The target is Protein takeout from Obtectomera, possibly a single domain of it.

Target sequence: MIINIINFRVDLDTLEIRARVQFPHLHFVGKYSVDGQILVVPLKGKGTMTSDAVKANAELVLKAKTEKRGGVEYIKFTSLQTNISVKDYHIRLEGLFNGDKVLGDATNEAINQNRGDFMRAAKPYVEDTVSKLFLGMANKIVDGIPFSDVFPAP

Starting binder, a 64-residue miniprotein: MTEKEFLQLQFKLAFALGLYFFVKANPDDEEAYEEAKKELIKLAKEARDNPELFDSDTLTIEVN

Backbone model:
């Protein structure tokens, strides 16, 4: 999987980070659980989601601050906003409607025949989920590492 | 390279490592977080010592 980081810039006074991340092709396999409705498509079930996305993009604004603990300075990420788009995608949700194959297959076909509208409705949820997950993992990585060890003087 | 340019490079490389880990690692894998911390510190030192090897407008990551 190829990932391109473009136009990376940090404002050194505010520690606001801006970048665009590009995925020419993103293949995803993961667990899902849904009980609701997107557009007019009812979605109920849990299982494995498989998806391929073409020309996926994320424009992001990541904010950080420094904190002193015992006289040592550490970095903490405080928020992440993402704007996520794809040129096209395909999705397969296994286990819809307690494994009812007929209803599950029909539902997957309806989603994929209306991919643009479905993604448009799901977009805020996807953005929120990605932002929370990345922010949490980023903070776990830097936790306990002094700022000077991550950003040593020249 | 100025101090500000150097900090820009360091933040970009740290972000790239975070993104690599985000794409590749299982969020429940605690050993992966310890590996990521070690790689972050190592990368920071390499970039400090050899900044010309990392000077690029576009940074590309390959994940298997």
């Amino acid at each position: 999987m190829i990932i391109n980081i473009i136009n990376f810039r940090v404002d050194l006074d505010t520690l606001e980070i801006r970048a665009r991340v590009q995925f020419p092709h993103l293949h995803f396999v993961g667990k899902y659980s849904v009980d609701g409705q997107i557009l007019v498509v009812p979605l109920k079930g849990k299982g494995t989601m498989t998806s391929d996305a073409v020309k996926a993009n994320a424009e992001l604004v990541l904010k950080a601050k420094t904190e002193k603990r015992g006289g040592v300075e550490y970095i903490k990420f405080t928020s992440l906003q993402t704007n996520i788009s794809v040129k096209d995608y395909h999705i397969r949700l296994e286990g819809l409607f307690n494994g009812d194959k007929v209803l599950g297959d029909a539902t997957n076909e309806a989603i994929n025949q209306n991919r643009g509208d479905f993604m448009r409705a799901a977009k805020p949820y996807v953005e929120d989920t990605v932002s929370k997950l990345f922010l949490g993992m980023a903070n776990k990585i830097v936790d306990g590492i002094p700022f000077s060890d991550v950003f040593p003087a020249p | 390279m100025t101090e500000k340019e150097f900090l820009q490079l360091q933040f970009k490389l740290a972000f790239a490592l975070g993104l690599y880990f985000f794409v590749k690692a299982n969020p429940d894998d605690e050993e992966a977080y310890e590996e990521a911390k070690k790689e972050l510190i190592k990368l920071a030192k390499e970039a400090r010592d050899n900044p010309e090897l990392f000077d690029s407008d576009t940074l590309t990551i390959e994940v298997n």

Nothing here is measured in an assay: the structures and all effects on binding are a model's predictions.

## Mutant 1: F11S and L19F

With F11S and L19F, both in the binder's first helix, predicted affinity falls sharply. F11 sits among the target's F8, V10, L12, L15, I17, I75 and F151, and serine reaches only F8. At position 19, phenylalanine trades the target's I3 and I5 for its F23 and L60. Emptying the hydrophobic pocket around F11 is the likelier cause, though the pair cannot be separated. The starting design remains the parent.

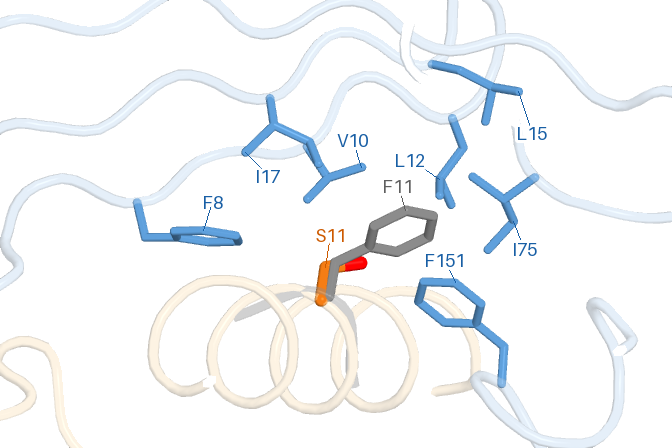
F11S beside target F8, V10, L12, L15, I17, I75 and F151, with the old side chain gray, the new one orange and target residues blue. Only one of the repeated predictions is pictured each time, with dashes for its possible hydrogen bonds; the text follows the consensus of the predictions, so the two can differ.

## Mutant 2: Y33V and V63I

Y33V in the second helix and V63I in the binder's strand leave predicted affinity about the same. Valine keeps tyrosine's contact with target K140 but misses M137 and I141, and the salt bridge to K140 passes from binder E30 to D28. I63 retains the backbone hydrogen bond to target M1 and adds side-chain contact with M1 and I3. Either the changes matter little or they offset each other. Neither is kept.

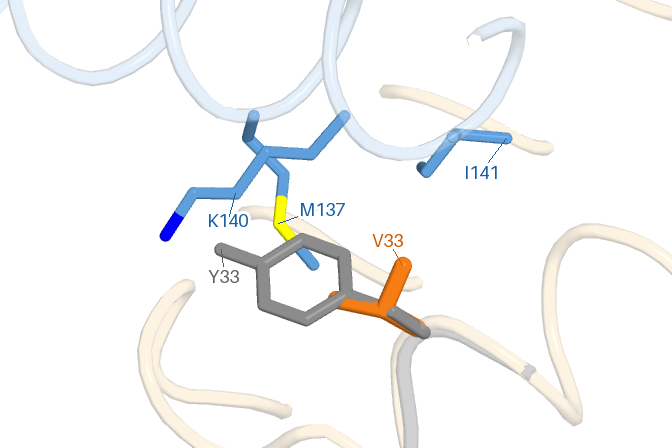
Y33V with target M137, K140 and I141.

## Mutant 3: D57E and V63R

The mutant carrying D57E and V63R is about as likely to bind as the parent, by the model. In the loop before the strand, either acid only grazes target I5 and N7. Arginine at 63 makes the same backbone hydrogen bond to target M1 as valine. Strand pairing uses main-chain atoms, which may explain why this position accepts such different side chains. The parent stays.

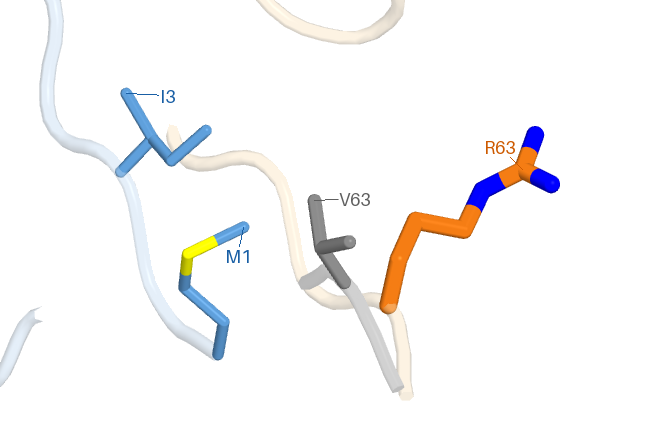
V63R near target M1 and I3.

## Mutant 4: F15L and L59F

F15L in the first helix, together with L59F in the strand, gives a much poorer predicted binder. The F15 ring spans target I5, F8, V21, L60 and F134, whereas leucine touches F8 alone. F59 preserves both the backbone bond and the side-chain contact with target I5. The loss therefore probably comes from position 15, where leucine seems too small despite being hydrophobic. Both are dropped.

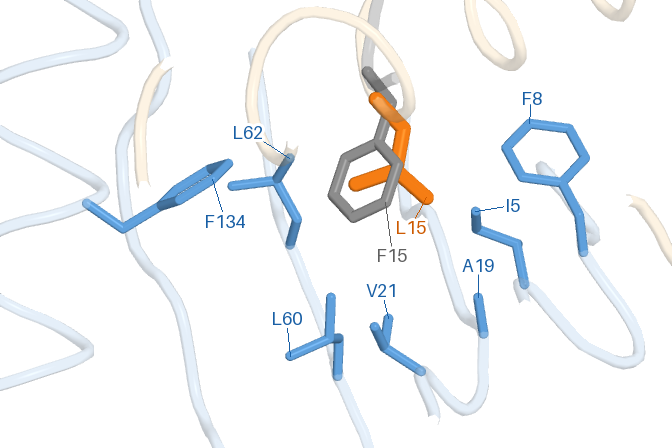
F15L among target I5, F8, A19, V21, L60, L62 and F134.

## Mutant 5: V23F and T58V

Combining V23F and T58V yields a better predicted binder. Late in the first helix, V23 touches target M1 and I3; phenylalanine keeps these and extends to the target's own F23 and L26. In the strand, T58 hardly meets the target, while the similarly shaped but nonpolar valine rests against its I6. Both substitutions add hydrophobic contact, and either could contribute. This mutant becomes the parent.

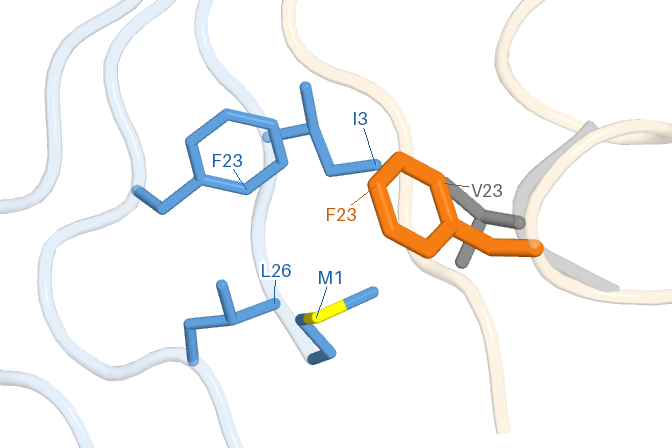
V23F with target M1, I3, F23 and L26.

## Mutant 6: F22M and A44R

Predicted affinity rises with F22M in the first helix and A44R in the second. Methionine retains target F134 and M137, gives up L133, and gains A138 and I141, perhaps because its flexible chain can follow the target helix where a rigid ring cannot.

A44 touches target V150 and P152. Arginine leaves V150, lies along P152 and P154, and hydrogen-bonds to the backbone of A153. Its long chain and donor groups suit a proline-rich tail with available carbonyls. The credit belongs to the pair, and both join F23 and V58 in the new parent.

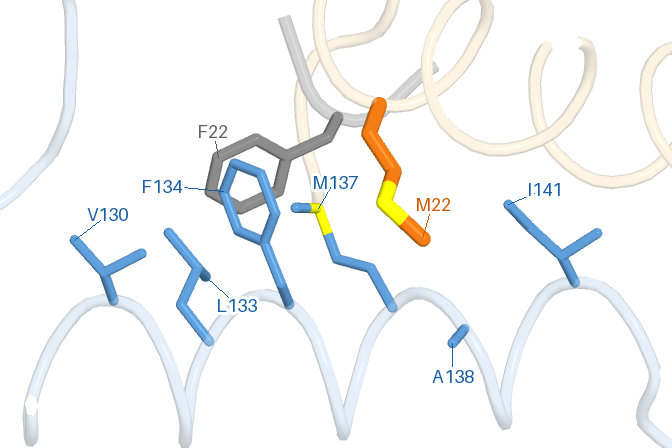
F22M beside target V130, L133, F134, M137, A138 and I141.

## Mutant 7: F23V and V58T

The reversions F23V and V58T are computed to be strongly unfavorable. In this parent, binder F23 reaches target M1, I3, F23, L26 and F134; valine holds only M1 and F23. Threonine at 58 gives up valine's close contact with target N4 and I6. The earlier pair evidently still matters alongside M22 and R44, and the parent keeps it.

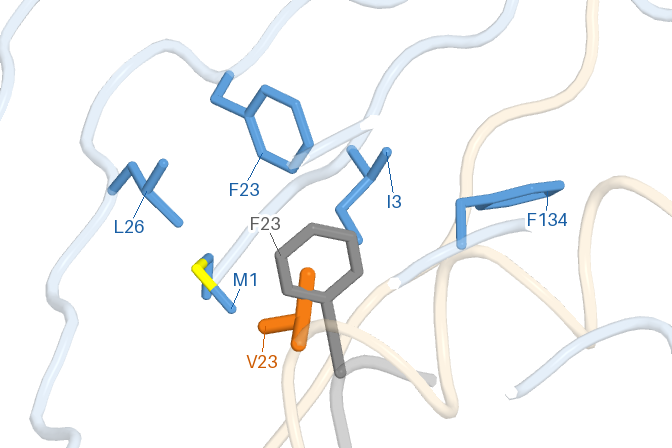
F23V with target M1, I3, F23, L26 and F134.

## Mutant 8: F23V and R44A

Pairing F23V with R44A makes the design far less likely to bind, by the model. V23 retreats to target M1 and I3. Alanine at 44 regains target V150 but loses P154 and the hydrogen bond to A153. Each shortened side chain abandons a different patch, and keeping M22 and V58 does not compensate. The parent is unchanged.

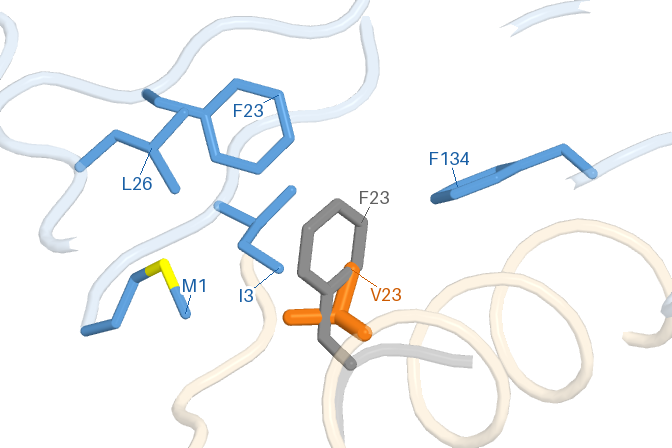
F23V facing target M1, I3, F23, L26 and F134.

## Mutant 9: F6Y and Q8Y

With F6Y and Q8Y, early in the first helix, the mutant is expected to be a much weaker binder. Y6 meets target P154 just as phenylalanine does. Q8 hydrogen-bonds to the backbone of target V10 and touches L12; tyrosine bonds to F8 instead and lies against F8, R9 and V10. Binder F11 also loses target I75. The bulkier residue at 8 may unsettle the helix, but these shifts do not clearly explain so large a fall. Neither is retained.

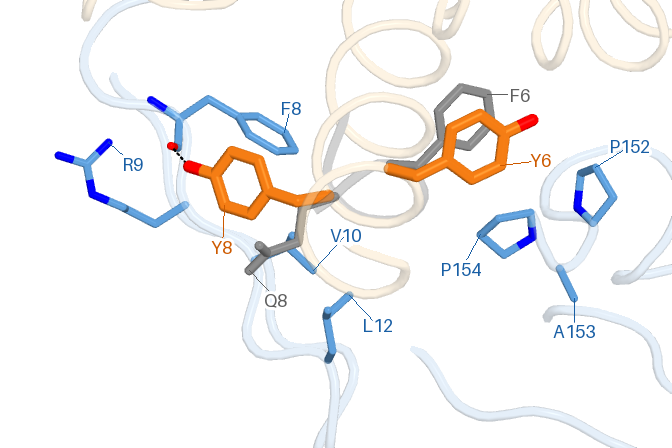
Q8Y and F6Y with target F8, R9, V10, L12, P152, A153 and P154.

## Mutant 10: F11Q and L59V

F11Q with L59V is a far poorer predicted binder than the parent. Glutamine keeps target F8, V10 and F151 and hydrogen-bonds to the backbone of V150, but loses L12, L15, I17, I75 and F147. V59 maintains strand pairing with target I5 without the side-chain contact. As with serine, a polar residue at 11 seems a poor substitute for the buried ring, although L59V may add to the cost. The parent stands.

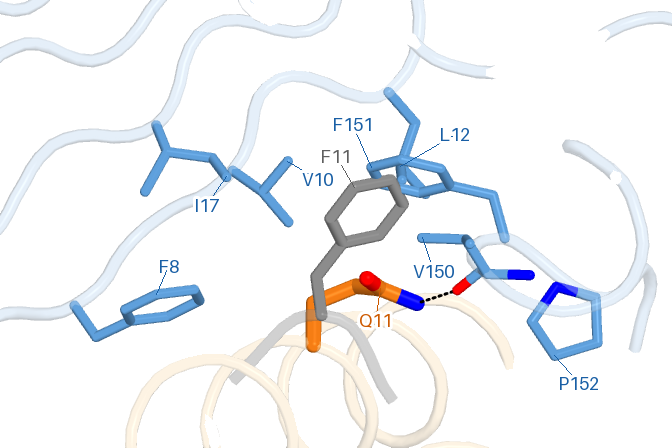
F11Q among target F8, V10, L12, I17, V150, F151 and P152.

## Mutant 11: Y33F and T60V

Predicted affinity drops steeply with Y33F and T60V. F33 touches the same target residues as tyrosine: M137, K140 and I141. In the strand, T60 hydrogen-bonds to target N4, whereas valine has no hydroxyl and only brushes that region. The missing bond is the more plausible cause. Note that the same threonine-to-valine substitution is part of a favorable pair at 58, where there is no such bond to lose. This mutant is set aside.

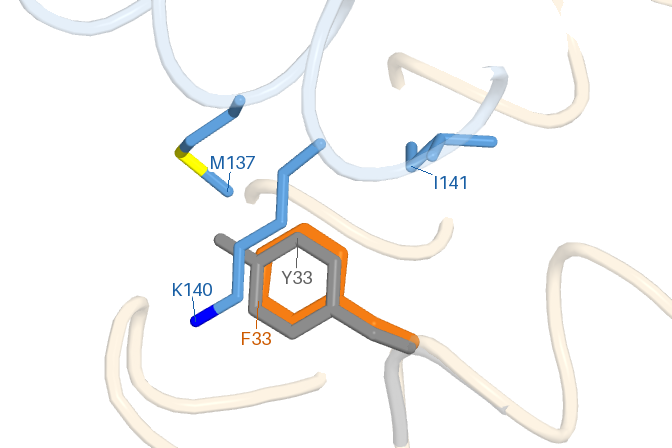
Y33F beside target M137, K140 and I141.

## Mutant 12: Q10M and K12F

The first-helix substitutions Q10M and K12F are computed to be highly unfavorable. Methionine touches target F151 and P152 but cannot make glutamine's hydrogen bond to the P152 backbone. F12 keeps lysine's contact with target F8 and adds I5, while binder F11 loses target I75. The added hydrophobic surface apparently fails to repay the lost bond or the disturbed packing. Neither is carried forward.

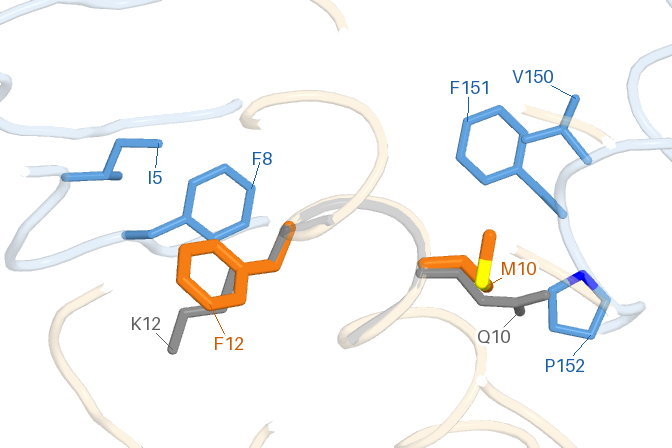
Q10M and K12F with target I5, F8, V150, F151 and P152.

## Mutant 13: M22F and V58D

M22F and V58D produce a design expected to be a far weaker binder. Phenylalanine returns to target L133 and forfeits A138 and I141, and binder F23 loses target F134. D58 still touches target I6 but no longer N4. A charge beside isoleucine is likely a poor match, so both substitutions may hurt. The parent keeps M22 and V58.

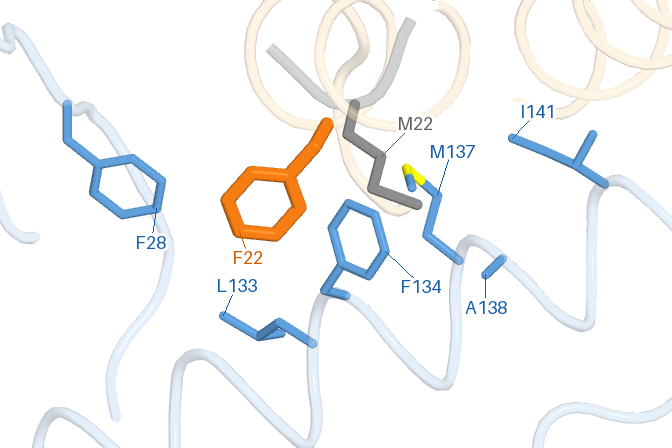
M22F with target F28, L133, F134, M137, A138 and I141.

## Mutant 14: M22F and F23V

With M22F and F23V together, predicted affinity falls a long way. F22 reaches target V130 and L133 in place of A138 and I141, and V23 loses target L26 and F134. Every mutant that restores valine at 23 fares badly, whatever accompanies it, which supports a role for the ring without isolating it. The parent is retained.

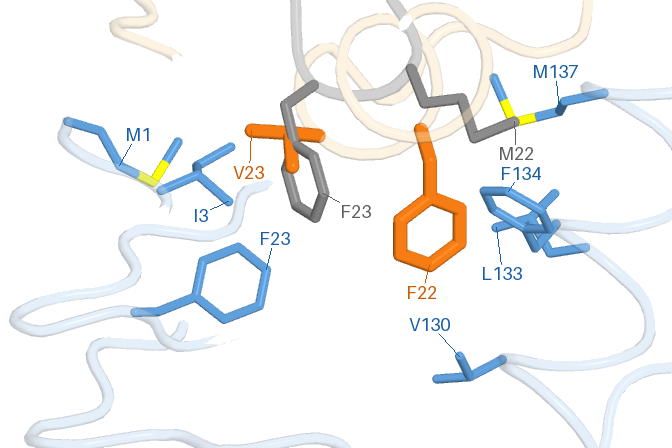
M22F and F23V among target M1, I3, F23, V130, L133, F134 and M137.

## Mutant 15: F6I and D28L

The mutant with F6I and D28L is much less likely to bind, by the model. F6 lies against target P154, a common ring-on-proline arrangement, while isoleucine finds no stable partner. Binder Q10 also loses target F151 and its bond to P152. Loop position 28 has no lasting target contact with either residue. A looser hold on the target's tail is a reasonable inference, though D28L could affect the binder's fold. Both are discarded.

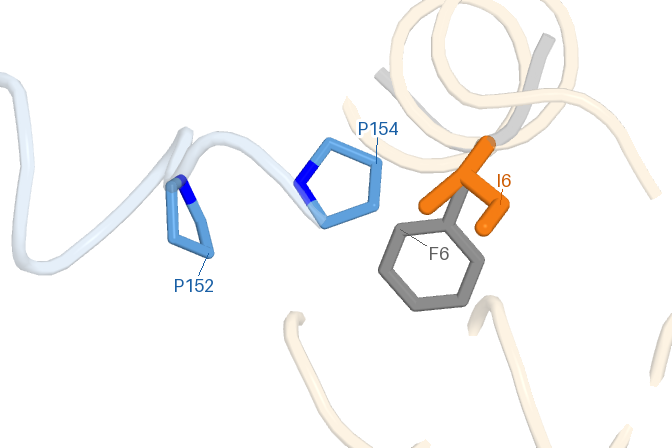
F6I near target P152 and P154.

## Mutant 16: R44G and L53D

R44G, with L53D in the third helix, makes a much poorer predicted binder. Glycine loses arginine's contacts with target P152 and P154 and its bond to A153, and binder R48 loses its bond to the P154 backbone. Neither residue at 53 engages the target steadily. Glycine tends to destabilize helices and replacing leucine with aspartate may disturb the fold, so the cost could extend beyond the interface. The parent stays.

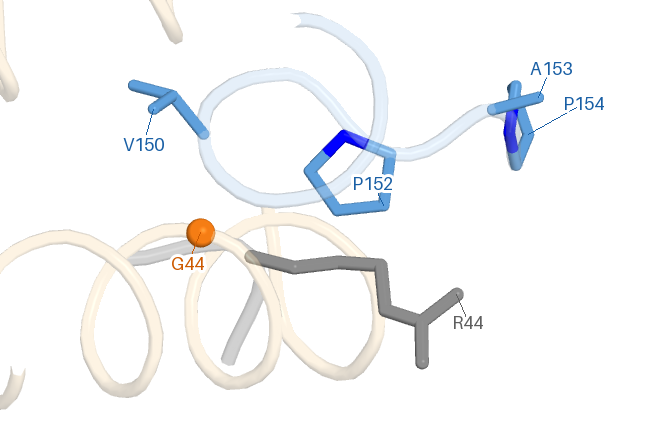
R44G beside target V150, P152, A153 and P154.

## Mutant 17: M22V and Y33M

M22V with Y33M is expected to be a weaker binder. Valine holds target F134 and M137 but falls short of A138 and I141. M33 preserves tyrosine's contacts with target M137, K140 and I141. This points toward position 22, where valine misses the same residues as phenylalanine. Neither substitution is kept.

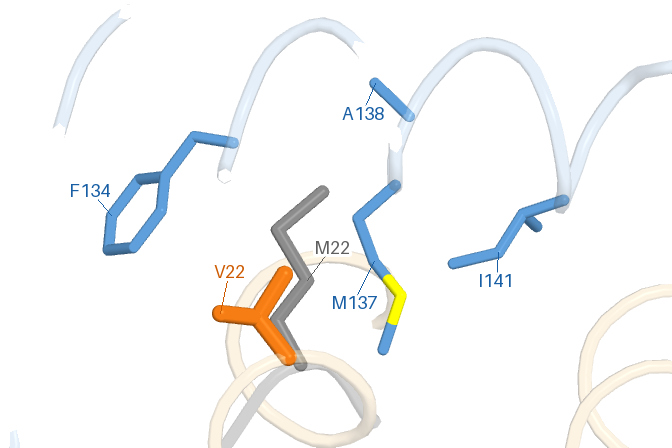
M22V with target F134, M137, A138 and I141.

## The resulting design

Mutant 6 is the best design overall, carrying F22M, V23F, A44R and T58V. It is a far better predicted binder than the starting design, and its interface is modelled with confidence.

Final sequence: MTEKEFLQLQFKLAFALGLYFMFKANPDDEEAYEEAKKELIKLRKEARDNPELFDSDVLTIEVN

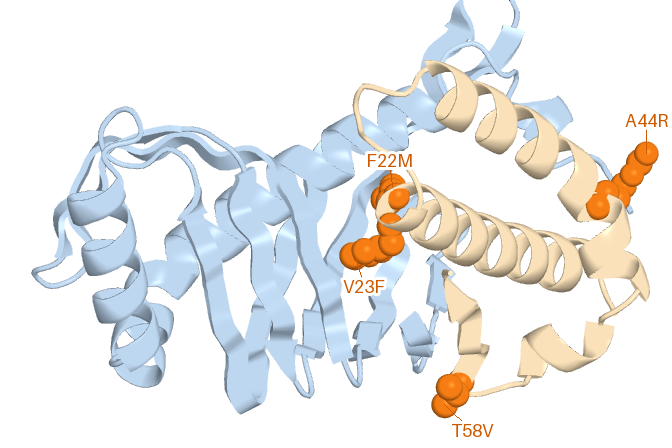
The final complex, with the target pale blue, the binder pale orange and the side chains that differ from the start as orange spheres.

## What the target asks of a binder

Because substitutions come in pairs, preferences at single positions are inferences. The predictions favor a first helix that fills the target's hydrophobic surface with large rings: binder F11 toward target L12, I17, I75 and F151, binder F15 toward target I5, V21 and L60, and binder F23 toward target M1, I3, F23 and L26. At 22, they favor a flexible methionine that reaches target A138 and I141.

Along the target's tail, they favor an aromatic ring at binder position 6 against P154, with Q10, R44 and R48 hydrogen-bonding to the backbone from P152 to P154. The binder's strand should pair with target M1, I3 and I5, with a nonpolar residue at 58 and threonine at 60 bonding to target N4. Binder positions 33, 57 and 63 appear more tolerant.

The predictions argue against smaller or polar replacements for the buried rings, a short side chain at 44, and bulk or hydrophobicity gained by giving up the hydrogen bonds of binder Q8, Q10 or T60.